Designing a small helical binder for a phasin

The target is a phasin protein from Burkholderiaceae, possibly one domain of it: MTTNDEMLLRSMTALVSAHSKAISRFGANVVVMTKFLEAVLPQLSGAQIERTVQAFRAQIGEAMAVADADAGVLPGEYRATLIEQSNVLLNRLGGNAPPASTSSH

The starting design is an 86-residue minibinder: EEEEEEEEEEEEDEEEKKEKLKKKRKKAKKLLKILIKQIPFLEFIIEVTDDPDHKEKAKSFLTTTKNLKKQVEKVLEDVEEKLAKL

Predicted structure:
Amino acid sequence: MTTNDEMLLRSMTALVSAHSKAISRFGANVVVMTKFLEAVLPQLSGAQIERTVQAFRAQIGEAMAVADADAGVLPGEYRATLIEQSNVLLNRLGGNAPPASTSSH
Amino acid sequence: EEEEEEEEEEEEDEEEKKEKLKKKRKKAKKLLKILIKQIPFLEFIIEVTDDPDHKEKAKSFLTTTKNLKKQVEKVLEDVEEKLAKL
Repeated sequence: MTTNDEMLLRSMTALVSAHSKAISRFGANVVVMTKFLEAVLPQLSGAQIERTVQAFRAQIGEAMAVADADAGVLPGEYRATLIEQSNVLLNRLGGNAPPASTSSH
Repeated sequence: EEEEEEEEEEEEDEEEKKEKLKKKRKKAKKLLKILIKQIPFLEFIIEVTDDPDHKEKAKSFLTTTKNLKKQVEKVLEDVEEKLAKL
């Protein structure tokens, strides 16, 4: 028996454990967010969706202003992620809007 | 806390060596079972999310799961080969 073989299996066990924990936390977050949106969106009127979009954009704007003020402390990825994730939710909220939108570009 | 860590092997007979290999086989099979179950879960997450960042992260987890599975499979094959010689 060699130390190398035992250390390898011990390292694999630790990696699988940490990996499993990360998957569980990530997967639960995805499911919770998905199910919450599925529960909420059908219950909102168009006017409620518009007010929600306005409030959400204002709140994300505040978060981005804080991130800009702390630019040396927070990584740029934080701000980029705020923008990307907020746009995903805004698209889901817009998906319930009436088809009055135009495609003018 | 555990420290069956490194032990100095002064002498080992064939039966003790065989038992240690059987313990390694059992542990590798347990890890493999976990990794195999993670694959369909991550594929489910990829399917249900509309978020491109979550899709990419789930795909990254899936790649890591598959790579760990290959590594554990190699350990298991080595252990089985050594057991066949005993």

The binder's two helices lie along a largely nonpolar target surface running from L9 through M12, V16, I23 and F26 to V30, with polar contacts at D5, H19, S20, Q85 and R92. All structures and binding effects here are computed, and none has been measured. Each step makes changes to the binder and is compared with the template, the best design so far.

Step 1. Problem: What does E7M+L31E+F61L, which alters both helices, do to binding? Solution: The variant is far less likely to bind, by the model, and has no reliable pose. In the template, binder L31 rests against target M12, T13 and V16, while F61 covers H19, A22, I23 and F26. E7 has no steady contact. Placing a charged glutamate on a nonpolar patch is a plausible cost, but the three changes cannot be separated.

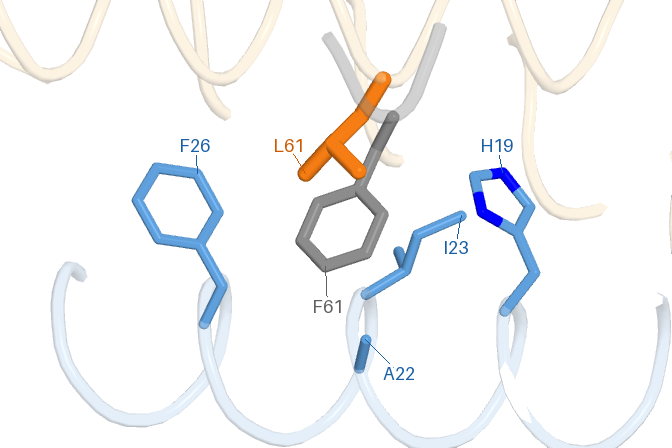
F61L beside target H19, A22, I23 and F26, with the old side chain gray, the new one orange and target residues blue. The close-ups each come from a single predicted structure, whose polar contacts are dashed; a bond that most other predictions lack is treated as absent in the text.

Step 2. Problem: What follows from E4M+E9R, near the binder's N terminus? Solution: Predicted affinity is essentially unchanged, and the template stays. Binder E4 has no steady contact and E9 only grazes target M1, and neither replacement engages the target. This end seems to tolerate even a charge reversal because it contributes little to the interface.

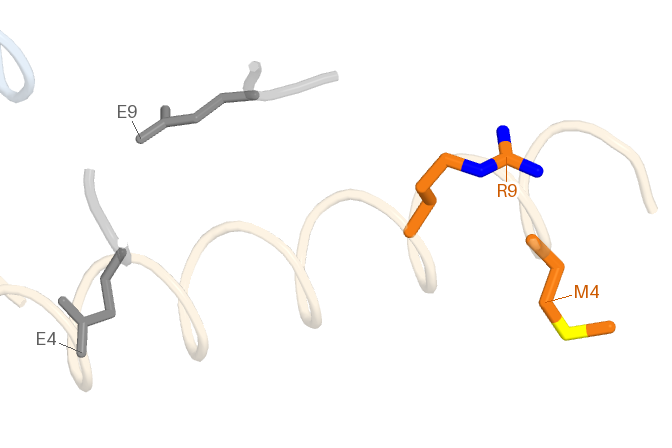
E4M and E9R, with the old binder overlaid on the new pose and no target residue near enough to draw.

Step 3. Problem: How does Q38T+T64P, one change in each helix, fare? Solution: It is computed to be strongly unfavorable, with no dependable pose. In the template, binder Q38 hydrogen-bonds to target S20 and leans on I23, and T64 lies against H19. Threonine may be too short to reach S20, while proline lacks the backbone NH that a helix needs. Either could explain the loss.

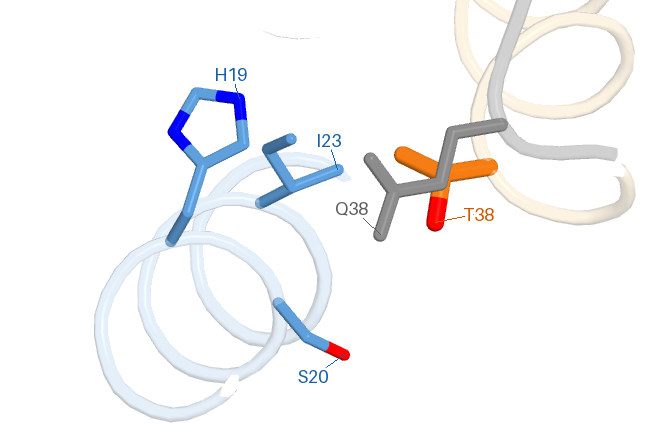
Q38T with target H19, S20 and I23.

Step 4. Problem: What is the effect of E12D+L35A+F61R+T65I? Solution: It is predicted to destabilize the complex greatly, leaving the pose uncertain. Binder E12 has no steady contact, but the other positions all meet the target. Alanine shortens the side chain that covers target V16, arginine brings charge to the patch around I23 and F26, and isoleucine cannot make the hydrogen bond from binder T65 to target H19. The damage may well be shared.

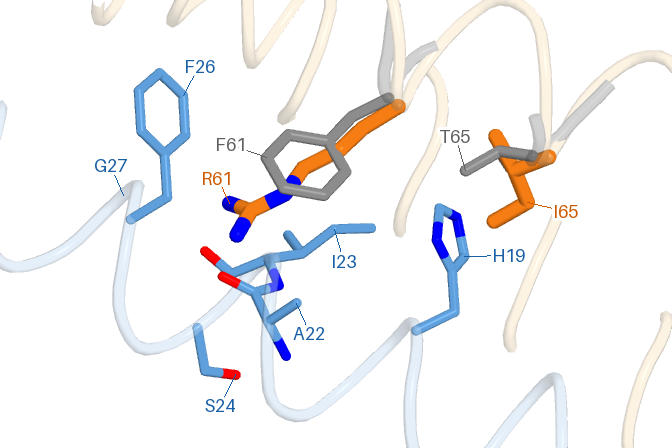
F61R and T65I, overlaid on the earlier pose, with target H19, A22, I23, S24, F26 and G27.

Step 5. Problem: Where does Q38A+V48A+D50T+V75I leave the design? Solution: Predicted affinity decreases sharply, and no trustworthy pose emerges. The changes remove the groups through which binder Q38 hydrogen-bonds to target S20 and loop residue D50 pairs with R92. Binder V48 only brushes target T34, and V75 sits on M12. Both variants lacking Q38 have fared poorly, which suggests that its long polar side chain matters, though neither isolates it.

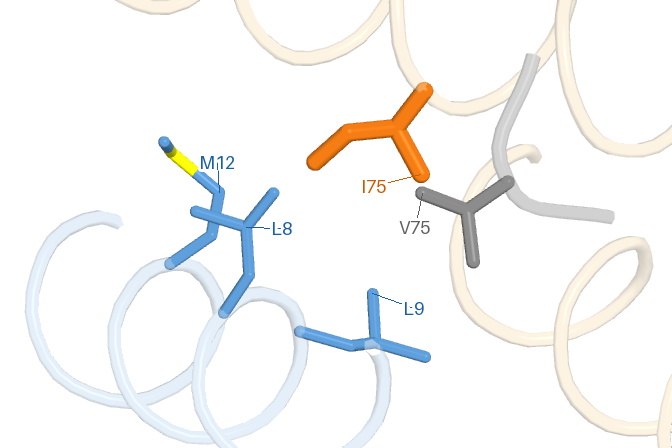
V75I with target L8, L9 and M12.

Step 6. Problem: Each change in E5D+I45F+K82R keeps its chemical class, so what happens? Solution: By the model, binding becomes much less likely, and the binder cannot be placed with confidence. Binder E5 has no steady contact, and arginine could in principle preserve the salt bridge from K82 to target D5. I45 fits against target F26 and V30, where a rigid ring may be too bulky. Similar chemistry does not guarantee a similar fit.

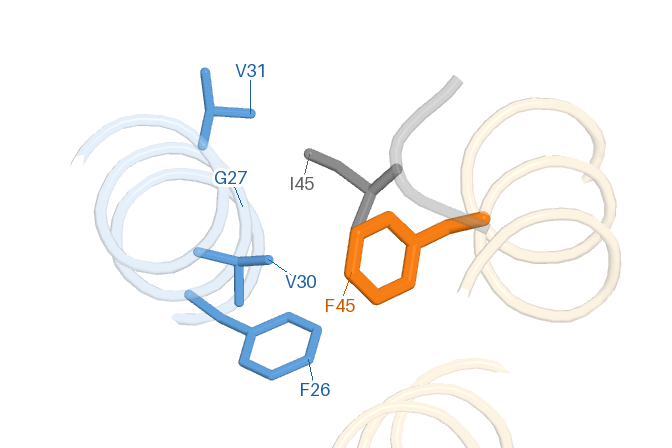
I45F with target F26, G27, V30 and V31.

Step 7. Problem: How does the complex respond to E4R+K20R+A58L? Solution: The combination is computed to be highly unfavorable, and its pose is unresolved. In the template, binder E4 has no steady contact and K20 hardly reaches target M1. A58, however, sits directly against target F26. An alanine in contact implies a close approach, so crowding by leucine is the most natural inference.

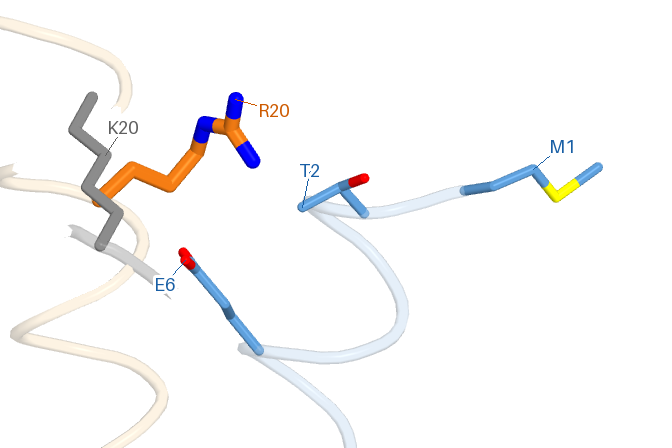
K20R with target M1, T2 and E6.

Step 8. Problem: What comes of E4Q+K27Y+F41L, all in the first helix? Solution: Predicted affinity decreases steeply, with no reliable pose. Position 4 was already free of steady contacts. Binder K27 lies along target L9, and F41 covers I23 and G27. Glycine has no side chain, so it leaves a hollow that a ring may fill better than leucine. The stiffer tyrosine at 27 could also be responsible.

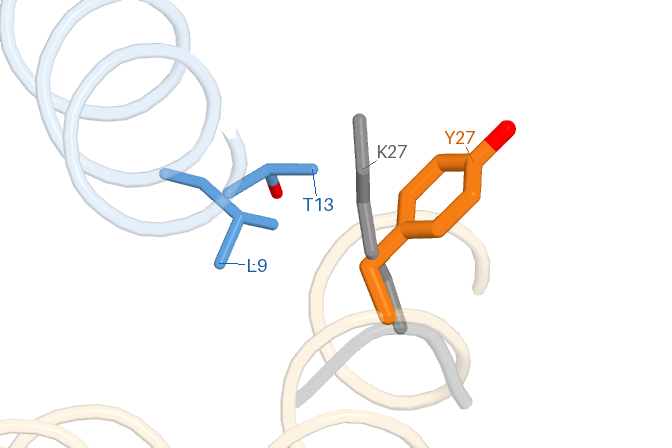
K27Y, overlaid on the earlier pose, with target L9 and T13.

Step 9. Problem: What does the model make of E9D+F41L+V48N+K57S? Solution: The variant is far less likely to bind, by the model, and finds no convincing pose. Binder E9 and V48 touch the target only lightly. Serine gives up most of the chain that K57 lays against target F26, and the ring over I23 and G27 is removed again. The recurrence of F41L makes it a suspect without settling the matter.

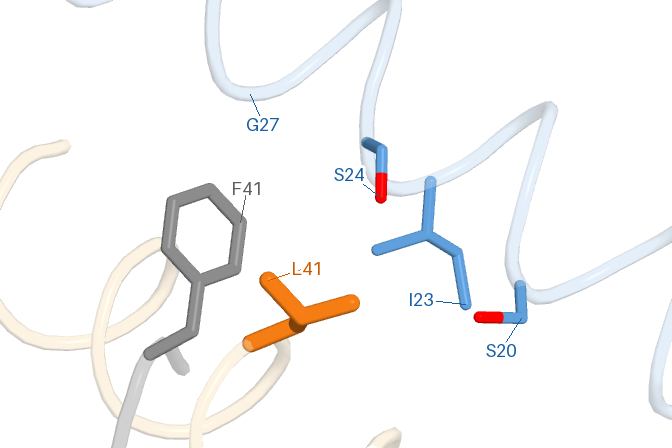
F41L with target S20, I23, S24 and G27.

Step 10. Problem: What happens with E9L+K27M+I45D? Solution: These changes are predicted to destabilize the complex severely, and the pose is in doubt. Binder position 9 is peripheral, and methionine resembles the nonpolar stem that K27 rests on target L9. Aspartate at 45 is the likeliest cause, since it would bring a charge against target F26 and V30. Together with step 6, this hints that the position suits an aliphatic side chain.

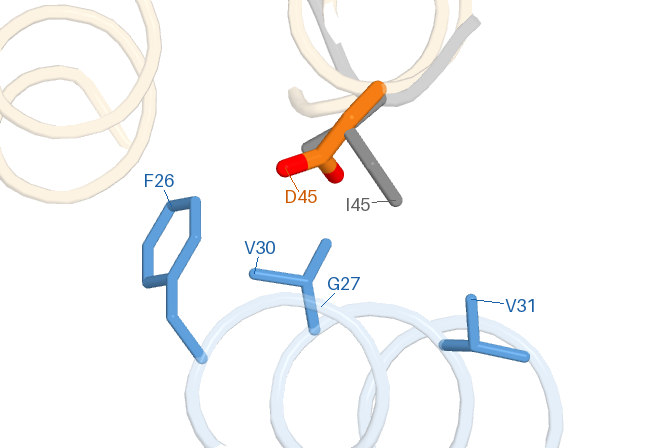
I45D, overlaid on the earlier pose, with target F26, G27, V30 and V31.

Step 11. Problem: How does K57F+L68R, in the second helix, compare with the template? Solution: Binding is much less likely, by the model, and no pose is dependable. Binder K57 contacts target F26, and L68 contacts H19. A second ring beside F26 might stack or might clash, while arginine replaces compact nonpolar packing with a long charged group. The result does not tell us which change matters more.

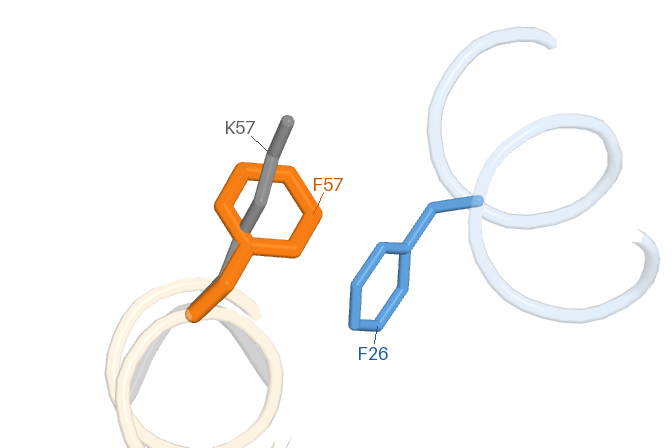
K57F, overlaid on the earlier pose, with target F26.

Step 12. Problem: What does K24R+V48F do, with both changes in the first helix? Solution: Predicted affinity increases, and this variant becomes the template. Binder R24 keeps the lysine's salt bridge to target D5 and its packing on L9. Where V48 only brushed target T34, F48 spreads across V30, V31, T34 and K35. Elsewhere, binder H54 gains contact with target V88, and I45 loses V30. The ring's broader coverage probably explains the gain, although it is not tested alone.

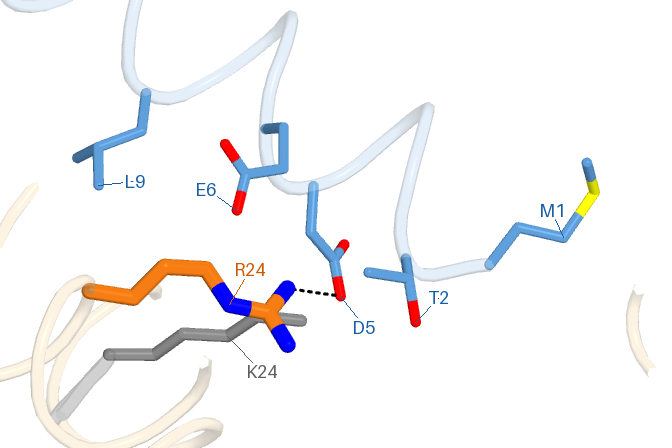
K24R with target M1, T2, D5, E6 and L9.

Step 13. Problem: What is the result of E4R+D51E, at the N terminus and in the loop? Solution: The pair is computed to be roughly neutral and is not kept. Binder position 4 still has no steady contact. D51 rests on target V88, and the longer glutamate also reaches R92, with no evident benefit. That E4R is tolerated here suggests that the loss in step 7 came from its companions.

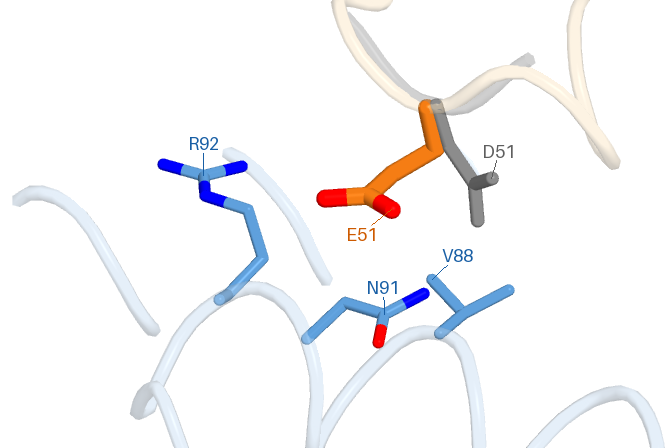
D51E with target V88, N91 and R92.

Step 14. Problem: How does E2G+E7A+D51N+F61L fare? Solution: Predicted affinity stays about level, so the template is retained. Binder positions 2 and 7 remain out of steady contact. N51 keeps target V88 and adds a hydrogen bond to Q85. L61 holds H19, I23 and F26 but loses A22, while binder L31 leaves M12 and H54 leaves V88. Gains and losses may cancel. Leucine at 61 can evidently be accommodated, at least in this setting.

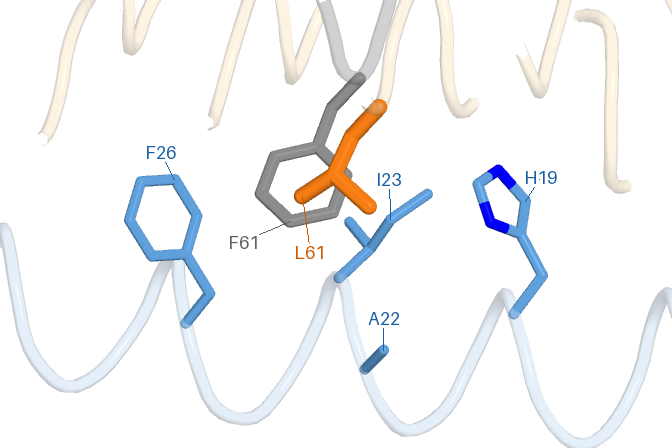
F61L with target H19, A22, I23 and F26.

Step 15. Problem: What follows from L42N+D51N+D53G+V72I? Solution: The set is predicted to stabilize the complex and becomes the template. Binder N51 again bonds to target Q85 while resting on V88. G53 grazes E84 and Q85, where D53 had no steady contact, and I72 keeps the valine's contact with M12. N42 barely reaches I23, on which leucine packed. Binder L31, I45 and H54 also lose M12, F26 and V88, respectively. Removing two negative charges near target E84 may help, but the contacts do not clearly explain the gain.

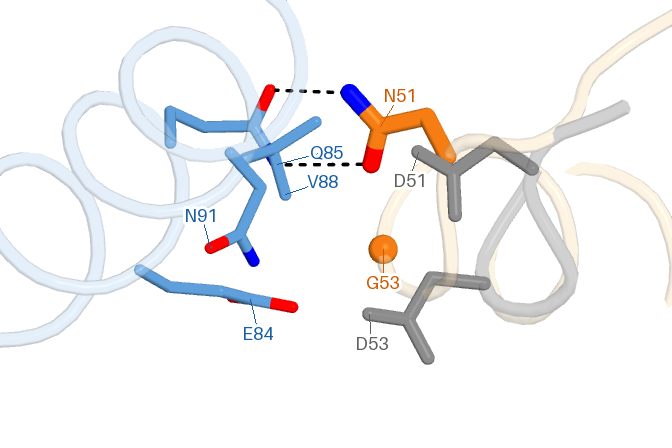
D51N and D53G with target E84, Q85, V88 and N91.

Step 16. Problem: What does F48Y+F61L, replacing two phenylalanines, do? Solution: It is computed to be strongly unfavorable, without a credible pose. Tyrosine adds a hydroxyl to the ring lying on target V30, V31, T34 and K35, and burying that group could be costly. Leucine offers less surface to H19, A22, I23 and F26. Step 14 tolerated F61L, which points toward F48Y, but this template has also lost L42's packing on I23 and may depend more on F61.

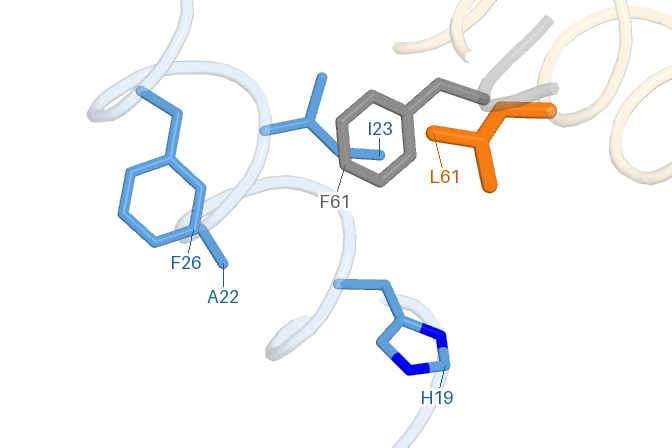
F61L with target H19, A22, I23 and F26.

Step 17. Problem: How does the complex respond to K20M+K57Q+D78T? Solution: The variant is more likely to bind, by the model, and becomes the template. Binder K20 grazed target E6, whereas M20 has no steady contact, and R24 now packs on E6. Q57 keeps the lysine's contact with F26. D78 sat close to the like-charged target D5, and T78 makes no steady contact. Relief of that repulsion is a reasonable explanation, though the changes are only tested together.

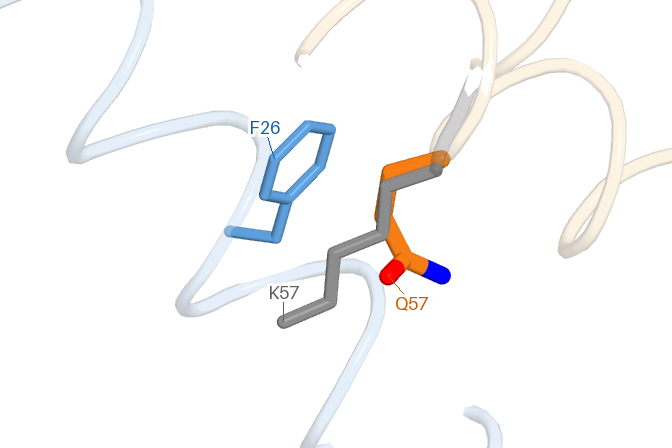
K57Q with target F26.

The best design comes from step 17 and carries K20M+K24R+L42N+V48F+D51N+D53G+K57Q+V72I+D78T. Its predicted affinity is far higher than the starting design's, and its interface is modelled with confidence.

Its sequence is: EEEEEEEEEEEEDEEEKKEMLKKRRKKAKKLLKILIKQIPFNEFIIEFTDNPGHKEQAKSFLTTTKNLKKQIEKVLETVEEKLAKL

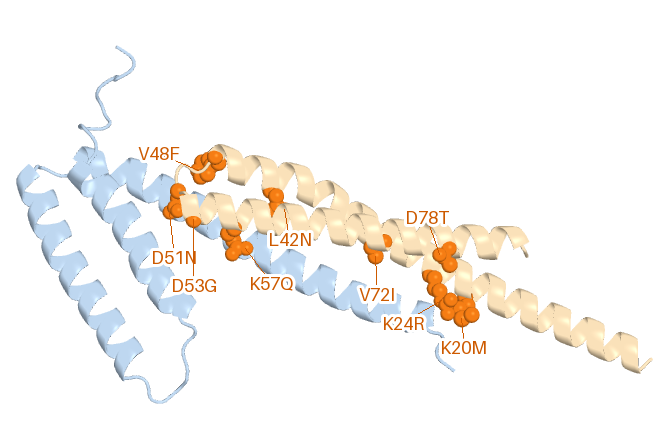
The whole final complex, with the target pale blue, the binder pale orange and the side chains that differ from the start as orange spheres.

What does this target want from a binder? The predictions favor nonpolar coverage along its helical face, with binder I72 on M12, L31 and L35 on V16, L68 on H19, and F41 and I45 over G27. They favor phenylalanine at 48 across V30, V31, T34 and K35, and at 61 across H19, A22, I23 and F26, although leucine at 61 is tolerated in one setting. Long, flexible side chains suit binder positions 24 and 27 beside target L9, and position 57 beside F26.

The favored polar contacts run from binder Q38 to target H19 and S20, from T65 to H19, from N51 and H54 to Q85, and from K82 to D5. Neutral residues are favored near the target's acidic D5 and E84, while the binder's N terminus appears to matter little.

The predictions argue against charges at binder positions 31, 45, 61 and 68, extra bulk at 45 and 58, shorter side chains at 38 and 41, tyrosine at 48 and proline within the second helix. Each of these cautions is an inference from changes made in combination.